# Side-chain swaps in a minibinder against a bacterial PTS EIIA type-2 domain-containing protein

Target sequence: MRLKSFKGGYMIKLSRFIEDDLISFDLKEQTKEGIIKELVDLAANSEMVKNKEELLKAVLEREKLVTTGVGYNVAFPHAKTKSVRGVVIAFGRKNEGVDFEAMDRKPVHLFFLIAAPEDAIGAHLNVMAKLSFLMKNEKNRNKLLKAKYKEDLIEVLDSDE

Starting binder: MSEEKLKKLVEKAEKEVKKALKEVVKKAEPILKKTSLSAKKKSEGIYELILKIGGKKRIIEVKIDESLSPGVIINVLADYFIDELKKALEEEEE

Folding the sequences together gives this model.
């Protein structure tokens, strides 16, 4: 199982996974669990999600083991699960930030939920690696913090920086 | 990545997964006491993960992008550890 990486970019084109109904620029929930439920609700708009309740359970269970709030105001809630037919990515922004028990103990504002089938070897890791590389760039984070439209998100996701 | 940095990230992943599992699955505590995670670098970006689970040794080769942030690397290591723990626990139930 491998993660692909090289300076300046990754092979996968993430914008292919993003539709308007998988995006929220104004998450409403005030708690870690509530945010995850809201992100799962977004993901469930995808035809790839077979069972929303099973997806929610899988993401919550994974999050309890190790926080996906990795720092710099970003989190990657994720799971491998039979409840999806293929890779699903949902994006959410909590404008006020939320306590997500992040590793740097700062609020999280930017969320990418990633769901992948159990038999898709390394798929969630590849997506998480690409998103993490993009979010490590402060300019990309600032663009998403100010984003108003899907096109703003796509510009970041298709960036090589 | 330096051997010292790798050791710290591996220890963090191991500690967090074990702490969480002890709180959720009390009956897992005996096997977790005999469980550890370590790693060694094989070559650039390629690592050998060494898992001892209930006294049985498992070795897997993984590729880790060293340019990722520490928090992401910890999650990658945790995902591998969790997967191998699940496999080992399922095998013992058989």
């Amino acid at each position: 199982m491998r993660l692909k990486s090289f300076k300046g970019g990754y092979m996968i084109k993430l914008s292919r996974f993003i539709e308007d109904d998988l995006i929220s620029f104004d998450l409403k929930e005030q708690t870690k669990e509530g945010i995850i439920k809201e992100l799962v609700d977004l993901a469930a708009n995808s035809e790839m999600v077979k069972n929303k309740e099973e997806l929610l359970k899988a993401v919550l269970e994974r999050e309890k083991l190790v926080t996906t709030g990795v720092g710099y105001n970003v989190a990657f809630p994720h799971a491998k699960t039979k409840s999806v037919r293929g890779v699903v990515i949902a994006f959410g922004r909590k404008n006020e930030g939320v306590d997500f028990e992040a590793m740097d103990r700062k609020p999280v504002h930017l969320f990418f939920l990633i769901a992948a089938p159990e038999d898709a070897i390394g798929a969630h890791l590849n997506v998480m690696a690409k998103l993490s590389f993009l979010m490590k760039n402060e300019k990309n984070r600032n663009k998403l913090l100010k984003a108003k439209y899907k096109e703003d998100l796509i510009e970041v996701l298709d960036s090589d920086e | 990545m330096s051997e010292e940095k790798l050791k710290k990230l591996v220890e963090k992943a191991e500690k967090e997964v074990k702490k969480a599992l002890k709180e959720v699955v009390k009956k897992a505590e005996p096997i977790l006491k005999k469980t550890s995670l370590s790693a060694k670098k094989k070559s650039e970006g390629i690592y050998e993960l060494i898992l001892k689970i209930g006294g049985k040794k498992r070795i897997i080769e993984v590729k880790i992008d060293e340019s990722l942030s520490p928090g992401v690397i910890i999650n990658v290591l945790a995902d591998y550890f969790i997967d191998e723990l699940k496999k080992a626990l399922e095998e013992e139930e058989e």

All structures and binding outcomes here are computer predictions, not measurements.

## 1. Leu21Val and Asp79Ser

Swapping the binder's Leu21 for valine and Asp79 for serine gives a poorer predicted binder. Val21, in the first helix, hardly reaches the target's Leu65. Asp79, in the third helix, forms a salt bridge with target Arg62 and hydrogen bonds with His78 and His124; the shorter, uncharged serine keeps only its contact with Leu125. The starting design remains the parent.

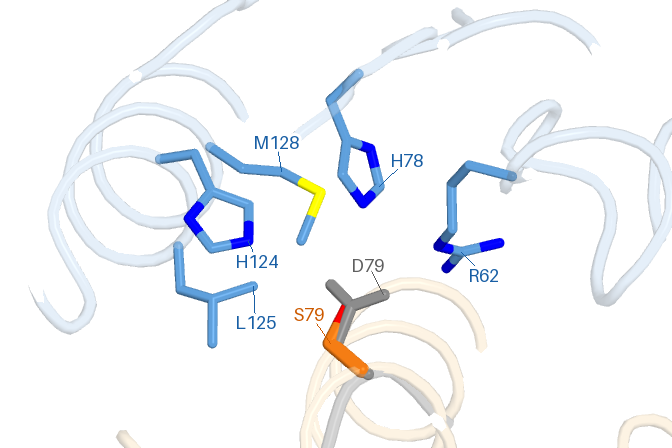
Asp79Ser near target Arg62, His78 and His124, with the old side chain gray, the new one orange and target residues blue. These views use one predicted model apiece and draw its polar contacts as dashes; the discussion ignores those that don't recur across predictions.

## 2. Leu68Lys, Asn75Asp and Asp79Glu

These swaps are predicted to be very harmful. The variant cannot be placed reliably on the target, so its contacts are unknown. In the parent, loop residue Leu68 rests on target Ala129, while Asn75 hydrogen-bonds to Arg62 and the Thr67 backbone. Charging these two positions and lengthening residue 79 could each disturb the fit.

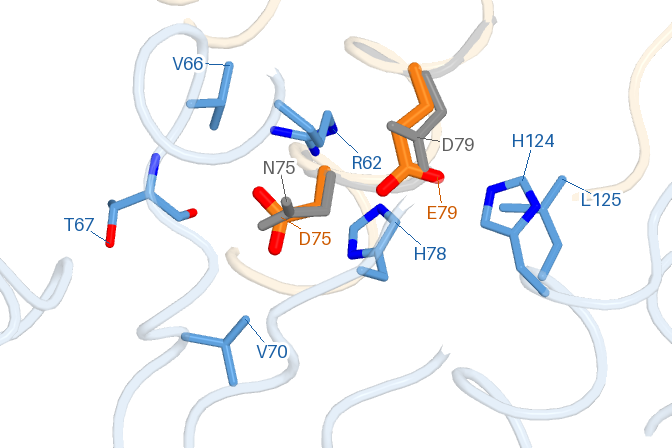
Asp79Glu and Asn75Asp, laid onto the parent's pose, near target Arg62, Thr67, His78 and His124.

## 3. Gly71Val, Ile74Ser and Asn75Val

This variant is a much poorer predicted binder. Val71 gains packing against target Val70 and Met103, but Ser74 gives up isoleucine's contact with Met103. Val75 meets Met128 and cannot make asparagine's hydrogen bonds. The binder's Ser69 and Asp79 also lose bonds, to target Tyr72 and His124 respectively. The new packing apparently fails to repay these losses.

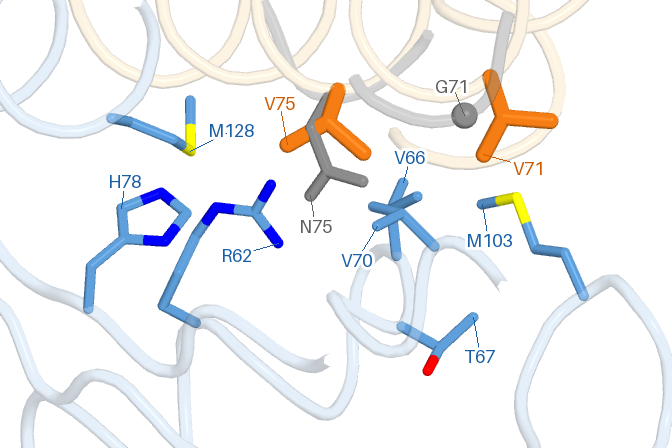
Asn75Val and Gly71Val with target Arg62, Thr67, Val70, Met103 and Met128.

## 4. Ala20Leu and Asp79Ser

The pair is predicted to be strongly harmful. Leu20 touches target Lys64 as well as Leu65. Ser79 hydrogen-bonds to Arg62 this time, but again lacks the salt bridge and both histidine bonds. The drop exceeds that of variant 1, so leucine's bulk may carry a cost of its own.

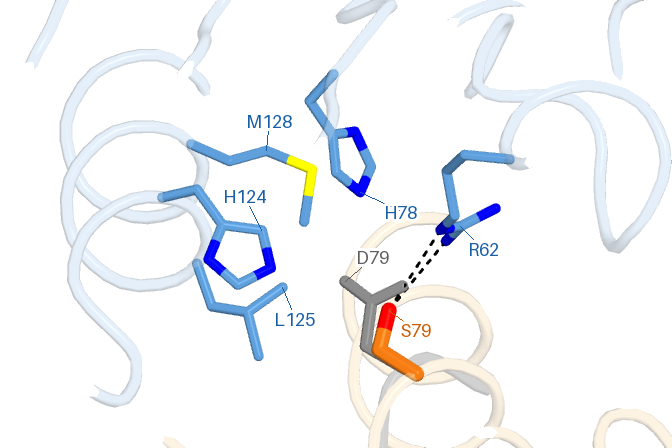
Asp79Ser with target Arg62, His78, His124 and Leu125.

## 5. Ala20Ser and Gly71Asn

These two swaps make a better predicted binder, which becomes the parent. Ser20 keeps alanine's contact with target Leu65, and its hydroxyl adds hydrogen bonds to the backbone of Lys64 and Leu65. Where glycine only grazed target Val70 and Met103, Asn71 lies against both and bonds to the Val70 backbone. These additions plausibly outweigh the loss of binder Ser69's bond to target Tyr72.

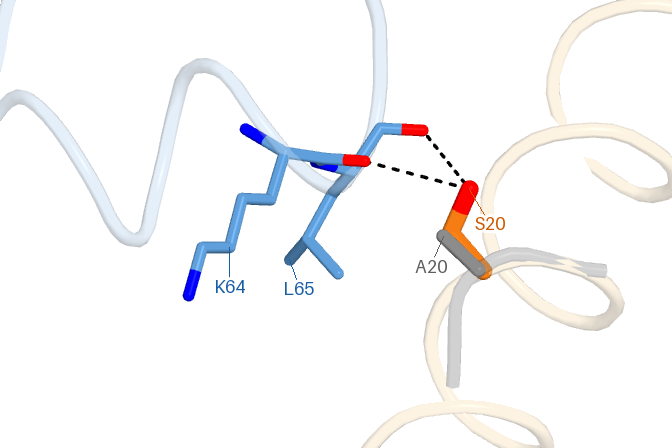
Ala20Ser beside target Lys64 and Leu65.

## 6. Glu16Ile and Asn71Gly

Together these swaps are predicted to be harmless but no help, and the parent stays. Ile16 settles against target Val66, which glutamate scarcely reached, while Gly71 surrenders asparagine's hydrogen bond and packing. Either the effects cancel, or Ser20 supplies most of the preceding gain.

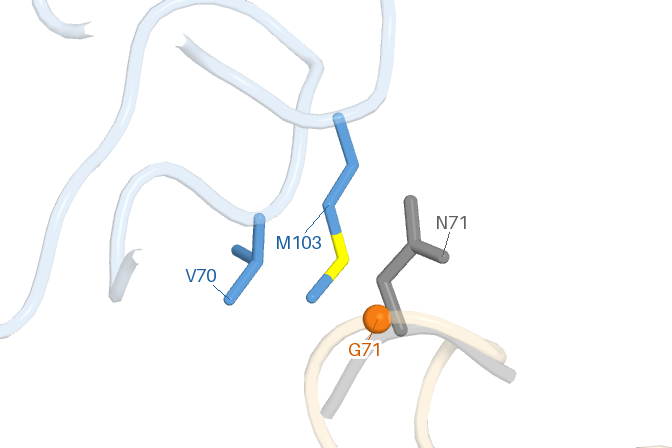
Asn71Gly beside target Val70 and Met103.

## 7. Leu68Ile and Asn71Ile

A far poorer predicted binder results. Ile68 still contacts target Ala129, and Ile71 still contacts Val70 and Met103, though without the backbone hydrogen bond. That bond was also missing in variant 6, so its loss alone seems insufficient. Isoleucine branches close to the backbone and may fit badly at either site.

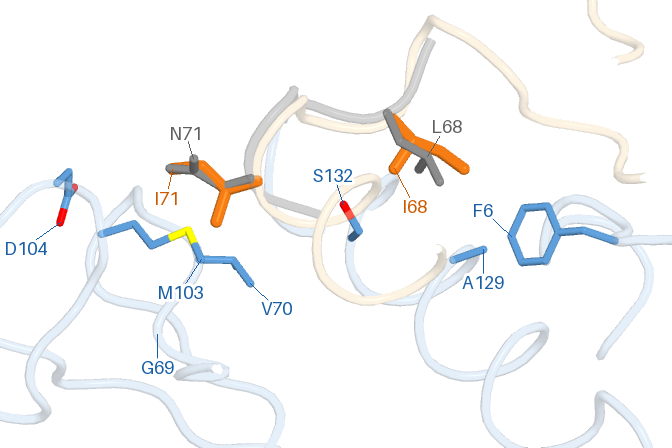
Asn71Ile and Leu68Ile with target Val70, Met103, Ala129 and Ser132.

## 8. Ser20Ala, Leu68Phe and Ala88Val

This combination is predicted to be harmful. Ala20 cannot hydrogen-bond to the backbone of target Lys64 and Leu65, and the larger Phe68 finds no partner beyond Ala129. Residue 88 stays off the interface, while the binder's Asp79 loses its packing on target Leu125. The result fits a useful role for Ser20 without isolating it.

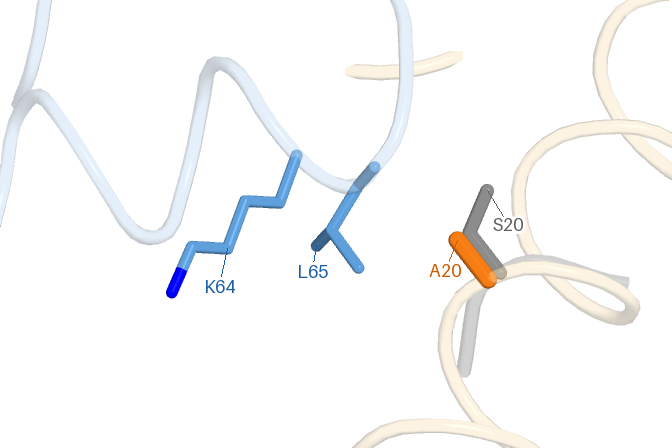
Ser20Ala beside target Lys64 and Leu65.

## 9. Leu68Ile and Val72Phe

The variant is a much poorer predicted binder. Phe72, in the third helix, trades valine's contact with target Val70 for Met128 and Ala129, while Ile68 shifts from Ala129 to Ser132 and Phe133. The binder's Ser69 regains its bond to target Tyr72, but Val76 and Asp79 lose contact with target Leu125, and Asp79 loses its His124 bond. The bulky ring may be pushing the helix out of place.

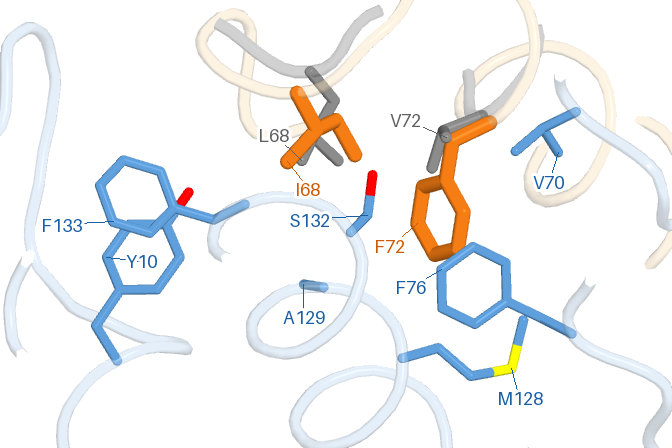
Val72Phe and Leu68Ile with target Val70, Met128, Ala129, Ser132 and Phe133.

## 10. Leu68Val and Val72Ile

These conservative swaps are predicted to be harmful. Val68 retains target Ala129, and Ile72 adds Phe76 to its existing partners, Val70 and Ser132. The contacts do not explain the decline, though every replacement of Leu68 so far has come in a poorer variant.

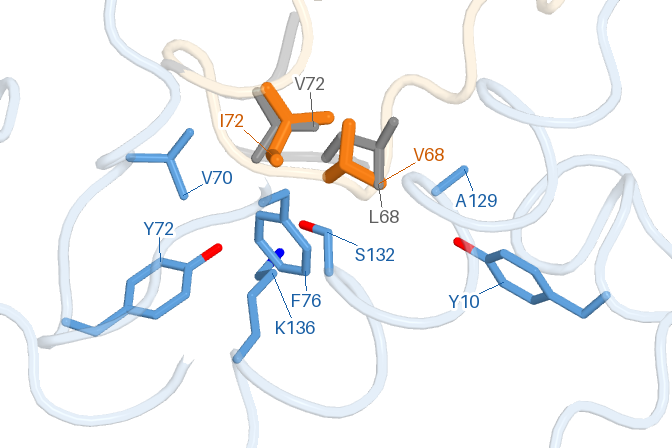
Val72Ile and Leu68Val with target Val70, Phe76, Ala129 and Ser132.

## 11. Val17Ile, Asp65Ile and Asp83Glu

Predicted binding is far poorer with these swaps. Ile17 reaches target Leu65 more fully than valine did, the binder's Ile65 picks up target Phe6, and Glu83 preserves the salt bridge to target Lys80. Nothing in these contacts accounts for so large a drop.

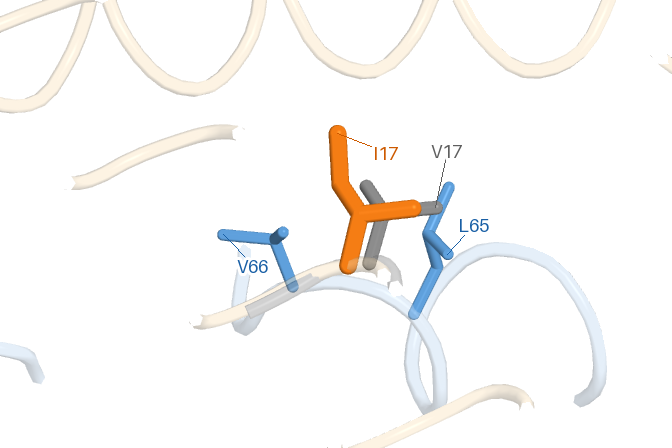
Val17Ile beside target Leu65 and Val66.

## 12. Glu16Asp and Asp79Asn

This pair yields a poorer predicted binder. Residue 16 remains marginal to the interface. Asn79 resembles aspartate in shape and hydrogen-bonds to target Arg62 and His78, but loses the salt bridge and the His124 bond. The binder's Val76 also slips off target Leu125. Charge at position 79 therefore seems to matter.

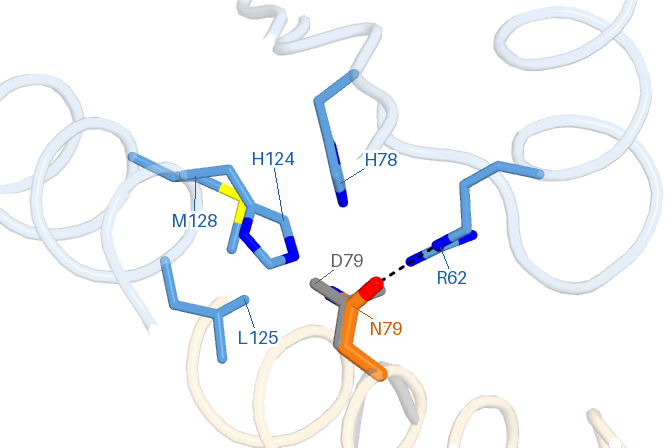
Asp79Asn with target Arg62, His78, His124 and Leu125.

## 13. Val24Leu and Ser69Gly

The swaps are predicted to be neutral, leaving variant 5 as the parent. Leu24 extends from the first helix to target Lys64, and Gly69 exchanges a glancing contact with target Tyr72 for one with Lys136. Both sites appear peripheral.

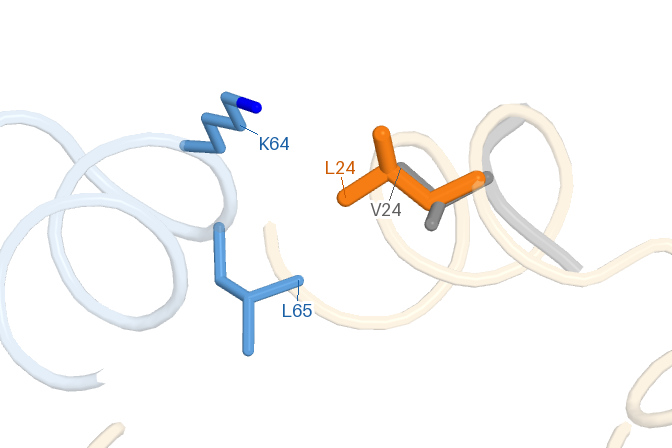
Val24Leu beside target Lys64 and Leu65.

## 14. Leu21Met, Lys63Pro and Glu94Gln

These swaps are predicted to be helpful, and all three pass into the new parent. Met21 lies against target Leu65, as leucine did. Pro63, in a binder strand, brushes target Arg2 and Leu3, while the terminal Gln94 makes no lasting contact. Flexible methionine may fit better, or removing lysine may ease repulsion near Arg2, but the contacts reveal no clear cause.

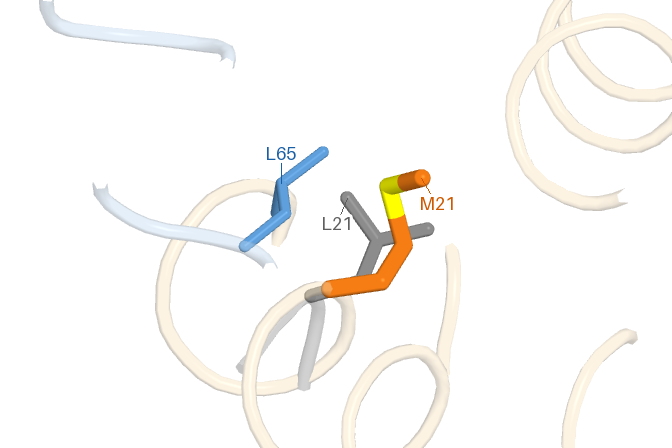
Leu21Met beside target Leu65.

## 15. Pro63Lys, Ser67Val and Asn75Gln

This variant is a poorer predicted binder. Lys63 loses proline's light contacts. Val67 keeps the backbone bond to target Lys136 and adds Phe133. Gln75 preserves asparagine's hydrogen bonds and also meets target Thr68, Val70 and Met128, yet the binder's Val76 loses Leu125. The longer amide may displace the helix, or undoing Pro63 may be responsible.

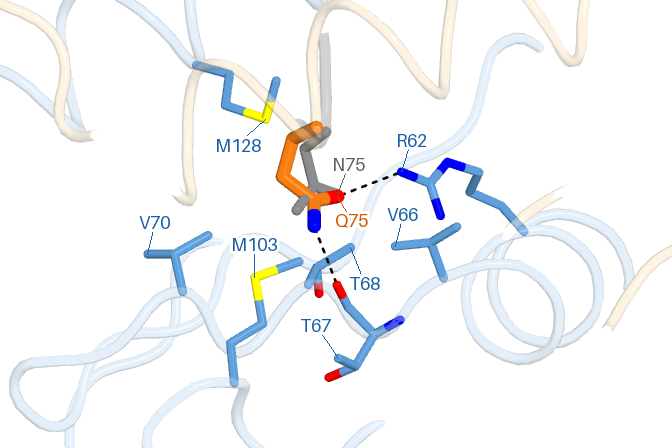
Asn75Gln with target Arg62, Thr67, Thr68, Val70 and Met128.

## 16. Glu66Asp and Glu91Lys

The pair is predicted to make no real difference, and the parent is kept. Asp66, in a binder loop, only skims target Lys7. Position 91 has no lasting target contact with either charge, which probably explains its tolerance.

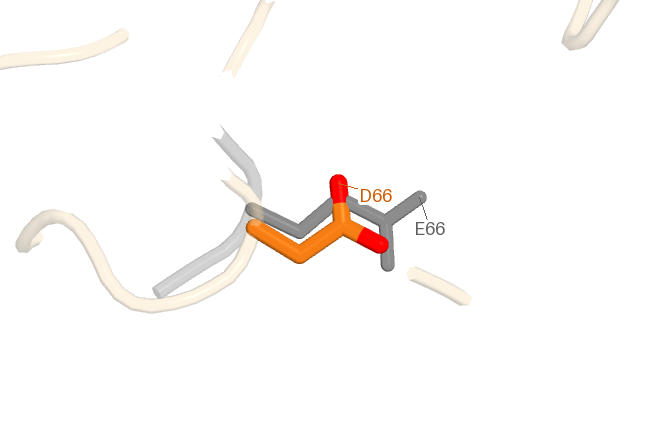
Glu66Asp, with no target residue close enough to be drawn.

## The best design and what the target favors

Variant 14 is the best predicted binder, with a confidently modelled interface. It differs from the start by Ala20Ser, Leu21Met, Lys63Pro, Gly71Asn and Glu94Gln.

Final sequence: MSEEKLKKLVEKAEKEVKKSMKEVVKKAEPILKKTSLSAKKKSEGIYELILKIGGKKRIIEVPIDESLSPNVIINVLADYFIDELKKALEEEEQ

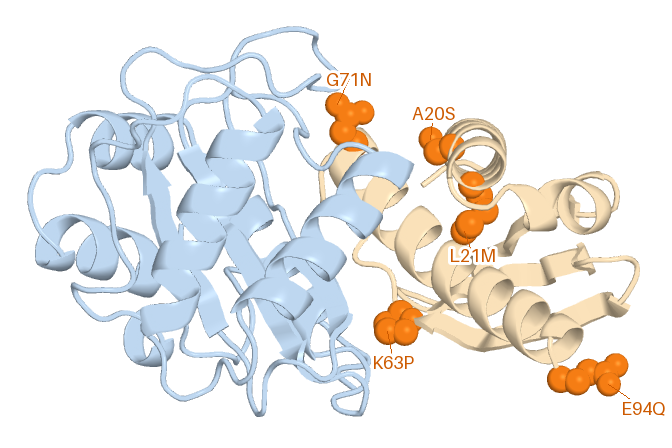
The final complex, with the target pale blue, the binder pale orange and side chains that differ from the start as orange spheres.

Every variant combines swaps, so preferences at single positions are inferences. The predictions favor a polar core on the binder's third helix: Asp79 facing target Arg62, His78 and His124, Asn75 bonding to Arg62 and the Thr67 backbone, and Asp83 pairing with Lys80. Around it, they favor retaining the binder's nonpolar contacts: Leu68 on target Ala129, Val72 on Val70 and Ser132, Ile74 on Met103, Val76 and Tyr80 on Leu125, Ala78 on Val66, and Ile82 on Arg62 and Leu65.

The target's backbone appears to reward small polar partners, particularly binder Ser20 and perhaps Asn71, while target Leu65 suits methionine or leucine at binder position 21. The predictions disfavor replacing Asp79, Asn75 or Leu68, enlarging Val72, and placing leucine at 20 or valine or isoleucine at 71. Added hydrophobic contact is not by itself a sign of better predicted binding.